A phenylalanine on one of the target's helices was the most distinctive residue of the site, an aromatic ring on a surface that also offered lysine, arginine and glutamate side chains. The target was a bacterial PB1 domain-containing protein, possibly a single domain of it, and the binder was a 71-residue minibinder with two helices. All complexes were modelled, and all binding outcomes were predicted from them rather than measured.

Target sequence: MSSTRIRIGLSRVCFVRDDWTADFDREAIVAAVDSLRPEYASLGISFELVDEDRTVRVASYSDLLNAVRLSSSKAGLGSPCLGHIIGASAHCDIVEDLKKGIGRLAFAPETIAPDSEFRKVCHNCGCGC

Starting binder: GASEEEEREFYEKREKIDKRFDDLFEVFMPKFRPLARRRGFSRRDRKRFEKILREFRRLLRAFREEIRRYR

Predicted structure:
């Protein structure tokens, strides 16, 4: 049985506004990923959580989504940021959005816009735009 | 960069795809979660799950093709 590995890359964040911040709690993110491991393992999907050597400047929740990048060993989409994968966030909750992004990458990667199309219209993802 | 018009059209298409995925995922996840969390996930459970997953993927592919027609 072939296996799929989903890599979850976490950048450091630098909140650049004095009057706005958000939760970017690594421990909560680790717990969320760990909570998904058993059900995804049943499907031959494993997770690798990696701290990336980059810092994302954050002035809004959409910037925060650029601090999380996902890649799949089978999808061929490179390492798009979470905002590229999910689009708009319903509740601005990084844990909720991460779970959605993982699910979309794992089960429906064909619904994620190609990097070249995304770069033409939006460079918010930070993935090489 | 992209023109204001091109950017609007991209986000409109993106929004339709995202909404469709969210709608389908809400239907799919309640069926999936109990099977995946069962202790002793059996061969029969795996086959049943794979059938559900194939149907989910089929529906999303059909939706993707529909959106391509609006380009």
């Amino acid at each position: 049985m072939s296996s799929t590995r989903i890599r979850i890359g976490l950048s450091r964040v630098c909140f650049v506004r004095d009057d706005w911040t958000a939760d970017f709690d690594r421990e909560a993110i680790v717990a969320a990923v760990d909570s998904l491991r058993p059900e995804y393992a049943s499907l031959g999907i494993s997770f690798e959580l990696v701290d990336e050597d980059r810092t994302v400047r954050v002035a809004s929740y959409s910037d925060l989504l650029n601090a999380v990048r996902l890649s799949s060993s089978k999808a061929g989409l490179g390492s798009p940021c979470l905002g590229h994968i999910i689009g708009a966030s319903a509740h601005c909750d990084i844990v909720e959005d991460l779970k959605k992004g993982i699910g979309r990458l794992a089960f429906a990667p064909e619904t994620i816009a190609p990097d070249s199309e995304f770069r033409k219209v939006c460079h918010n993802c930070g993935c090489g735009c | 960069g992209a023109s204001e018009e091109e950017e609007r059209e991209f986000y409109e298409k993106r929004e339709k795809i995202d909404k469709r995925f969210d709608d389908l995922f809400e239907v799919f996840m309640p069926k999936f979660r109990p099977l995946a969390r069962r202790r002793g996930f059996s061969r029969r459970d795996r086959k049943r799950f794979e059938k559900i997953l194939r149907e989910f993927r089929r529906l999303l592919r059909a939706f993707r093709e529909e959106i391509r027609r609006y380009r």

Step 1 applied Y11W, F21Q and R46Y to the starting design, the first lead. Binder Y11 had rested on target C122, F21 had lain against target R104 and A108, and R46 had grazed target M1, S42 and L43. The variant's predicted grip was looser than before. No reliable pose emerged, and the loss could not be assigned to any one edit.

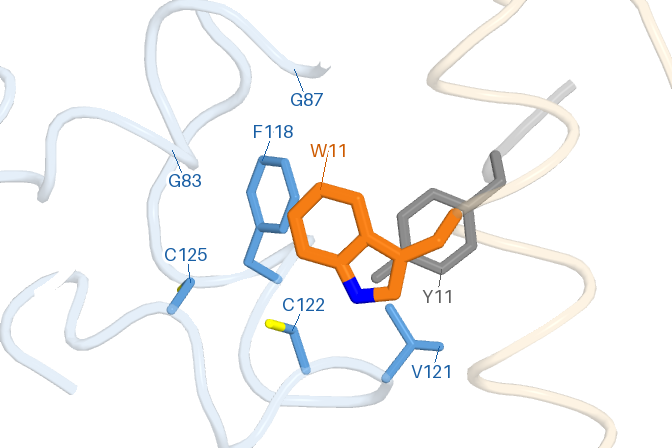
Y11W near target F118, V121 and C122, with the old side chain gray, the new one orange and target residues blue. These views use one predicted model apiece and draw its polar contacts as dashes; the text follows the consensus of the predictions, so the two can differ.

Step 2 made F21H alone, changing the ring that lay on target R104 and A108. With it in place, predicted binding fell, and the model found no dependable placement. Histidine is smaller and more polar than phenylalanine, so it probably covered the alanine and the arginine's hydrocarbon stem less well. The glutamine in step 1 may have shared that weakness.

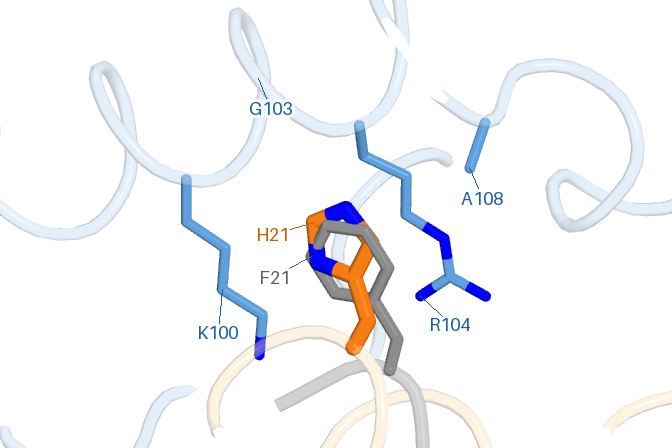
F21H beside target K100, R104 and A108.

Step 3 combined M29A, L53K and R61K. Binder M29 had brushed target E39, L53 had sat against target F107, and R61 had lacked a steady partner. The computed change in binding was a decrease, again without a trustworthy pose. A charged lysine beside the target's aromatic ring was a plausible cause, though it was never tested alone.

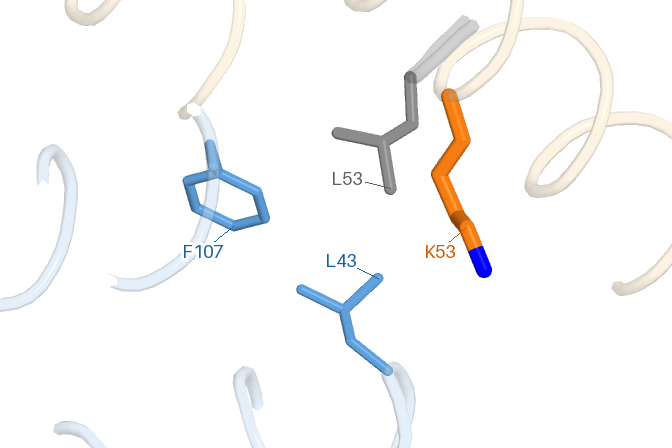
L53K with target L43 and F107.

Step 4 brought in F10Y, F25Y and Y70F. Binder F10 had contacted target E117, F118 and V121, F25 had covered target G103 and F107, and Y70 had made no lasting contact. Modelled binding appeared enhanced, and the variant became the current lead. Y10 only skimmed target H84, A113 and P114, while Y25 settled on target K100 and F70 on target P114. Binder F63 gained target T111, and R14 lost its hydrogen bond to the backbone of target I85. Nonpolar packing on the proline and threonine may have helped, but no edit could be credited separately.

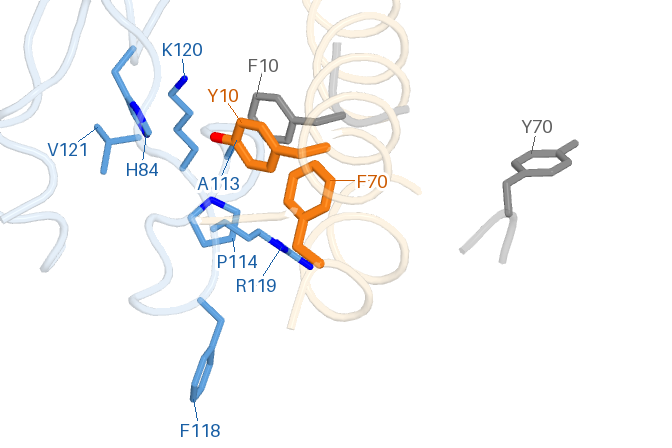
F10Y and Y70F among target H84, A113, P114, F118 and V121.

Step 5 tried D18N, at the binder aspartate that formed a salt bridge with target R104. Predicted binding worsened. N18 hydrogen-bonded to that arginine and to the backbone of target I86, and binder F56 came away from target A108. Neutral hydrogen bonds apparently could not replace the charge pairing.

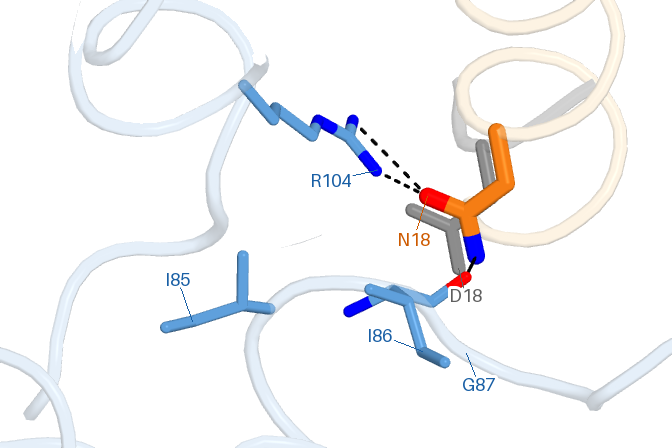
D18N next to target I86 and R104.

Step 6 was A36L. The binder's alanine had touched target E39, with a backbone hydrogen bond to target S42. The variant's computed grip was tighter, and it took over as the current lead. L36 stayed against target E39 and also reached target L43, while binder F21 picked up target K100. The larger side chain probably filled space that alanine had left open, adding leucine-to-leucine packing.

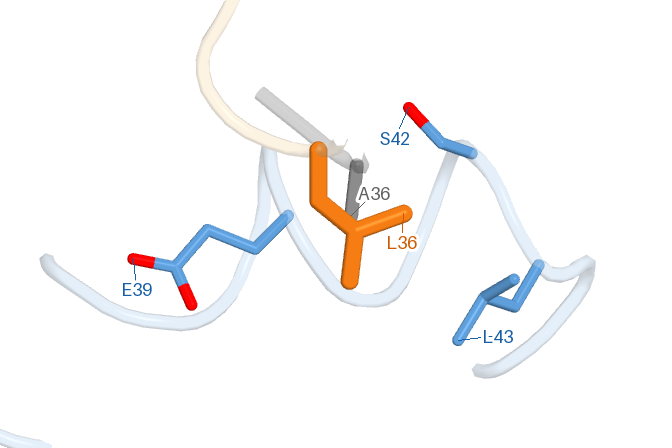
A36L facing target E39, S42 and L43.

Step 7 grouped Y11R, I17V and F21H. In the current lead, Y11 lay on target V121, I17 lightly touched target R104 and T111, and F21 spanned target K100, R104 and A108. With these edits in place, predicted binding fell sharply, and no convincing pose remained. F21H had already been unfavorable alone, although the other edits could have added to the damage.

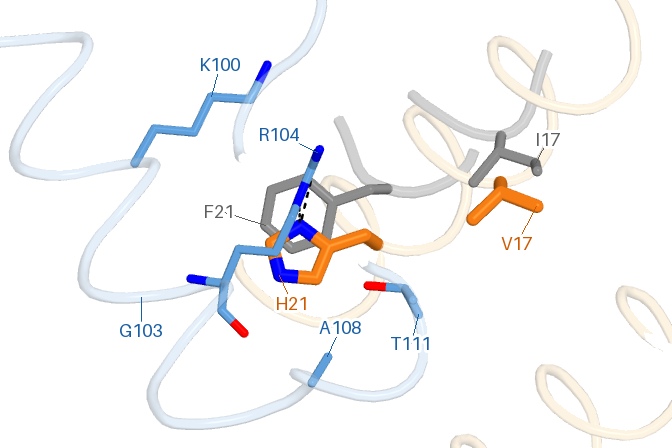
F21H and I17V with target K100, R104, A108 and T111.

Step 8 introduced R64K, I67L and F70A. Binder R64 had leaned on target E110, I67 had met target T111, and F70 had by then only grazed target E117. The predicted change in binding was an increase, making this the current lead. K64 hydrogen-bonded to the backbone of target E110, and binder R61 gained a salt bridge with the same glutamate. Neither L67 nor A70 held a steady contact. Better polar pairing around target E110 was a possible explanation, but the edits were not separated.

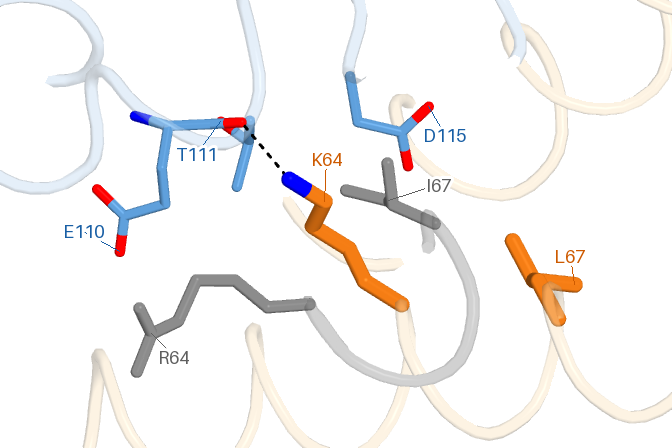
R64K and I67L near target E110, T111 and D115, with the old binder laid onto the new pose.

Step 9 made R33F, at a binder arginine that had only brushed target E39. Modelled binding appeared greatly diminished. F33 lay against target E39, Y40 and F107, but binder F32 and F56 both lost target F107. The new ring seemed to disturb existing packing, and the edit also removed a positive charge near a glutamate.

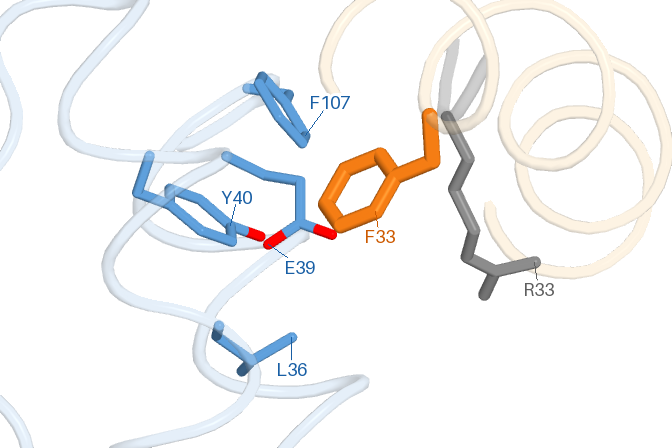
R33F among target E39, Y40 and F107.

Step 10 tested M29F, where the binder's methionine now rested on target F107. Predicted binding worsened greatly. F29 contacted target G103 and F107, and binder R14 gained a hydrogen bond to the backbone of target G83. Once more, binder F32 and F56 lost target F107. A rigid ring probably crowded a cluster into which the flexible methionine had fitted.

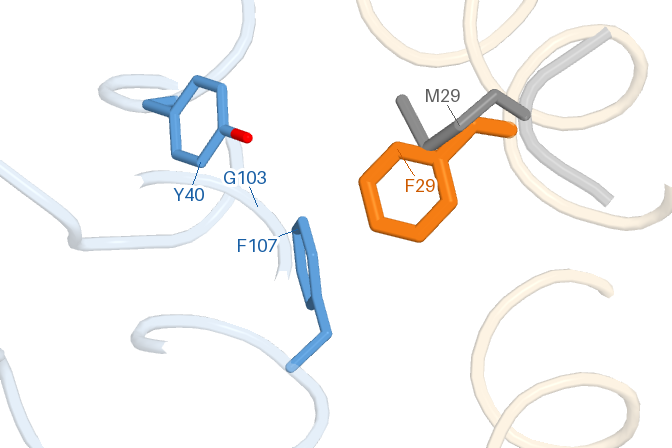
M29F beside target Y40, G103 and F107.

Step 11 combined R14M, F21H and R54G. Binder R14 had hydrogen-bonded to the backbone of target H84, close to the like charge of target R104. F21 had covered target K100, R104 and A108, and R54 had no regular partner. The expected grip was far looser, with no reliable pose. Beyond repeating F21H, the variant removed a hydrogen-bond donor and put glycine in a helix, either of which might have contributed.

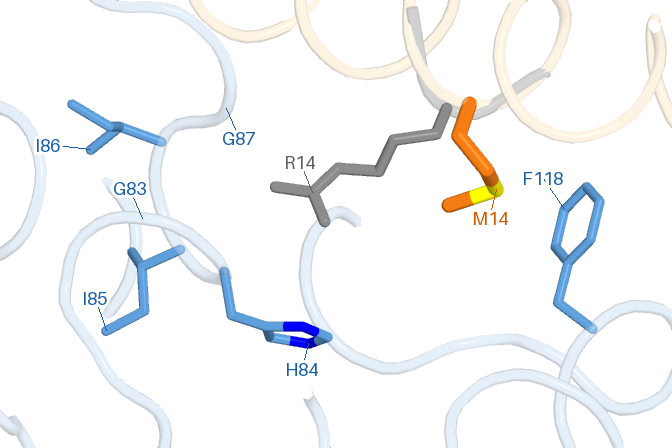
R14M near target G83, H84 and I85, with the variant laid onto the earlier design's pose.

Step 12 applied I17V, R33F and F41H. Binder I17 had skimmed target R104 and T111, R33 had skimmed target E39, and F41 in the loop had rested on target S42. With these in place, computed binding fell steeply. V17 kept its light contacts, F33 met target E39 and Y40, and H41 found no stable partner. Despite gains at binder R14 and K64, F49 lost target F107 and R57 lost its salt bridge with target E110. As in step 9, R33F came with disrupted packing around the target's ring, so it may have been largely responsible.

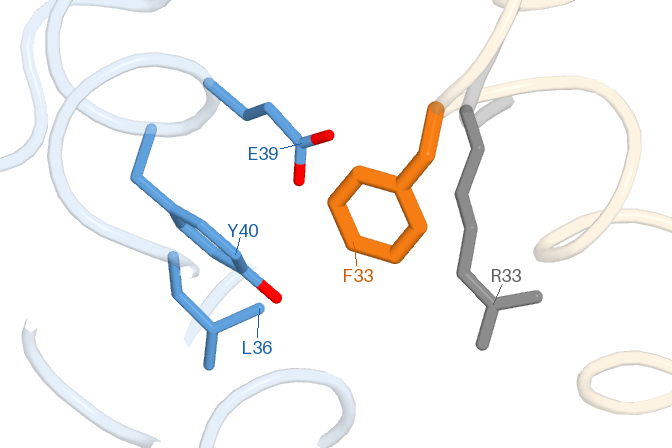
R33F with target L36, E39 and Y40.

Step 13 made Y10F, R14E and F41L. Binder Y10 had lain on target F118 and V121, R14 had bonded to the backbone of target H84, and F41 had touched target S42. The predicted change in binding was a large decrease. F10 contacted target F118 and R119, L41 kept target S42, and E14 lay on target A113. Binder E7 moved from target V121 to F118, I17 and K64 gained target T111, and F32 lost target F107. Glutamate cannot donate a hydrogen bond to a backbone carbonyl, which was a likely part of the cost.

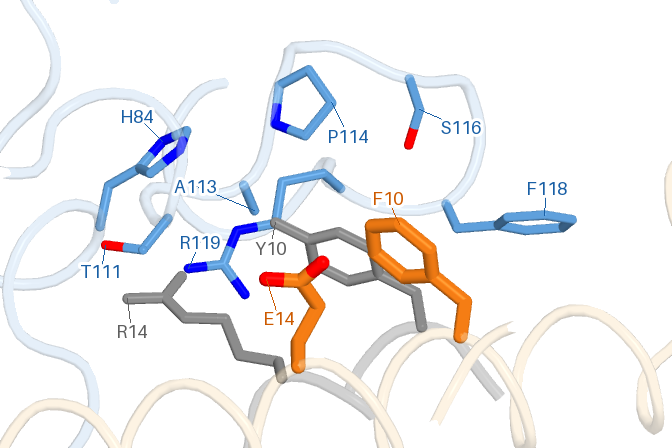
Y10F and R14E near target H84, A113, F118 and R119.

Step 14 grouped K13Y, L36H and L60N. Binder K13 had no steady contact, L36 sat against target E39 and L43 with its backbone bonded to target S42, and L60 covered target T111. Modelled binding appeared much diminished, and no credible pose was found. Replacing the leucines with polar residues probably weakened nonpolar packing, though the individual effects were unresolved.

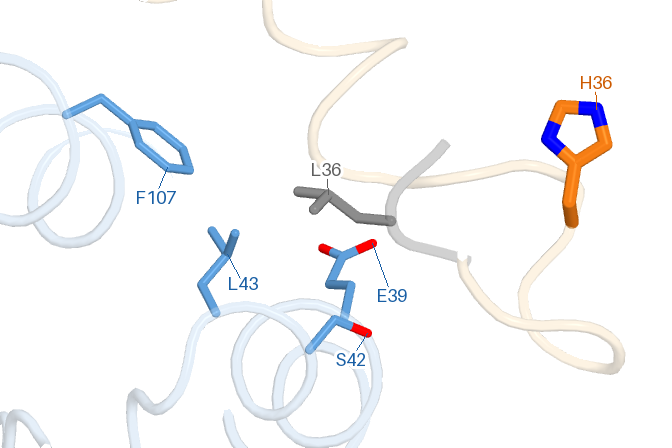
L36H by target E39, S42 and L43, with the variant laid onto the earlier design's pose.

Step 15 was R37K, at the binder arginine that lay along target E39 and formed a salt bridge with it. Predicted binding worsened markedly. K37 still touched the glutamate but made no salt bridge, and binder R57 gained a hydrogen bond to the backbone of target F107. Positive charge alone was apparently insufficient, perhaps because the pairing needed arginine's reach and broad guanidinium group.

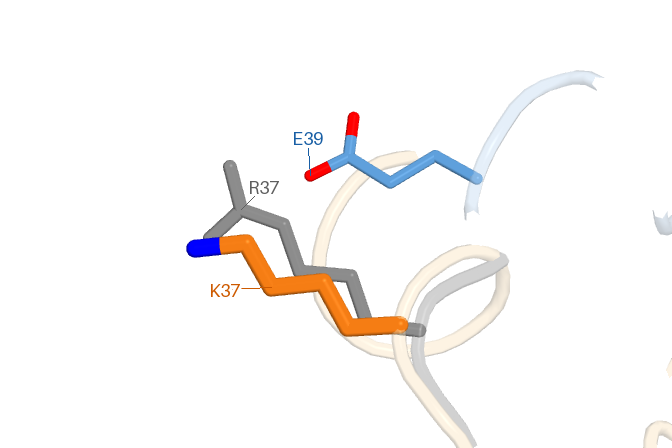
R37K opposite target E39.

Step 16 isolated R14M, changing the binder arginine that bonded to the backbone of target H84 near target R104. The computed grip was far looser. M14 rested on target A113, and the hydrogen bond was gone. Together with R14E, this suggested that the backbone bond was worth more than any relief of repulsion from the target's arginine.

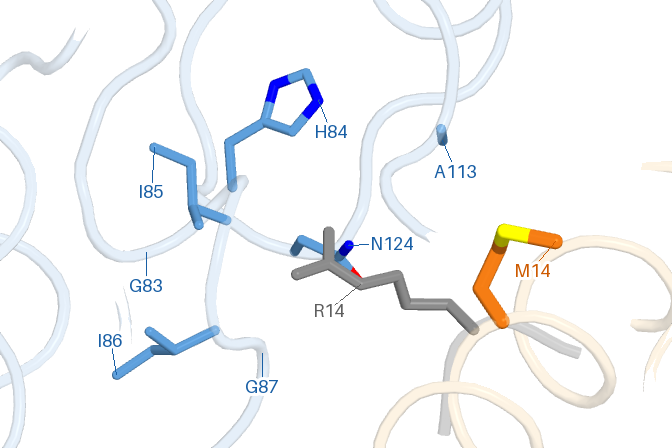
R14M with target H84, I85 and A113.

Step 17 combined R37P, F49H and K64S. Binder R37 had paired with target E39, F49 had contacted target L43 and F107, and K64 had bonded to the backbone of target E110. With these in place, predicted binding fell heavily. The pose shifted, leaving P37 grazing target P38, while H49 hydrogen-bonded to target E39 and S64 to target E110. Binder R14 traded target H84 for T111 and A113, and I17 gained target T111, but F32 lost target F107 and L36 lost target L43. The new polar contacts apparently did not repay the lost salt bridge and packing, and proline may also have distorted the helix.

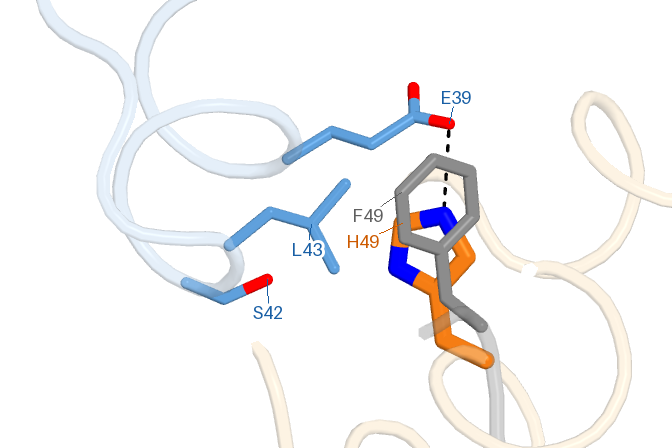
F49H near target E39, S42 and L43, with the old binder laid onto the new pose.

Step 18 made A2R, D18T and R37N. Binder A2 had brushed target K120 and V121, while D18 and R37 had formed salt bridges with target R104 and E39, respectively. The predicted change in binding was a large decrease, without a dependable pose. Removing both charge pairs was the likely reason, in keeping with steps 5 and 15.

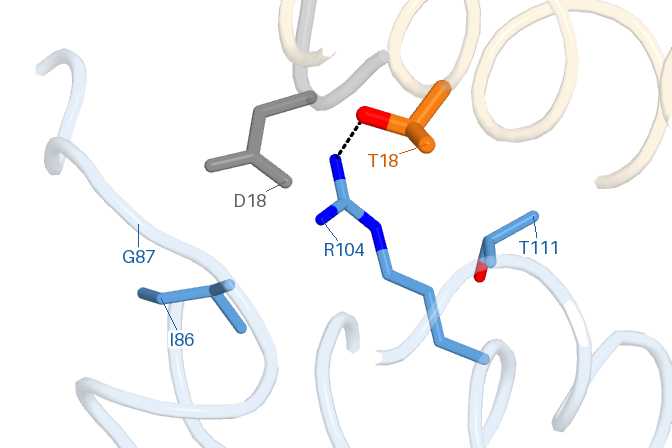
D18T beside target I86, G87 and R104.

The best design overall was the lead from step 8. Relative to the start it carried F10Y, F25Y, A36L, R64K, I67L and Y70A. It was predicted to bind far better than the starting binder, and its interface was modelled with confidence.

Final binder: GASEEEEREYYEKREKIDKRFDDLYEVFMPKFRPLLRRRGFSRRDRKRFEKILREFRRLLRAFKEELRRAR

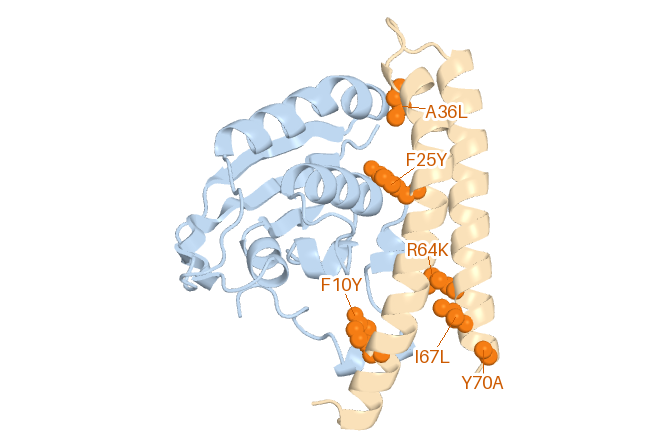
The whole final complex, with the target pale blue, the binder pale orange and side chains that differ from the start shown as orange spheres.

The predictions favored a closely fitted nonpolar cluster around target F107, supplied by binder M29, F32, F49, L53 and F56. Beside it, they favored leucine at binder position 36 to reach target L43, and phenylalanine at 21 to cover target K100, R104 and A108. Among polar contacts, the best-supported choices were binder R14 for the backbone of target H84, D18 for target R104, and R37 for target E39.

The final model also placed binder D22 and Y25 at target K100, Y10 on target F118 and V121, L60 on target T111, and R57, R61 and K64 around target E110, although none of these was tested alone. The predictions argued against adding aromatic rings at binder 29 or 33, making the packing residues polar, or replacing R14, D18 or R37, even when the substitute was as similar as lysine is to arginine.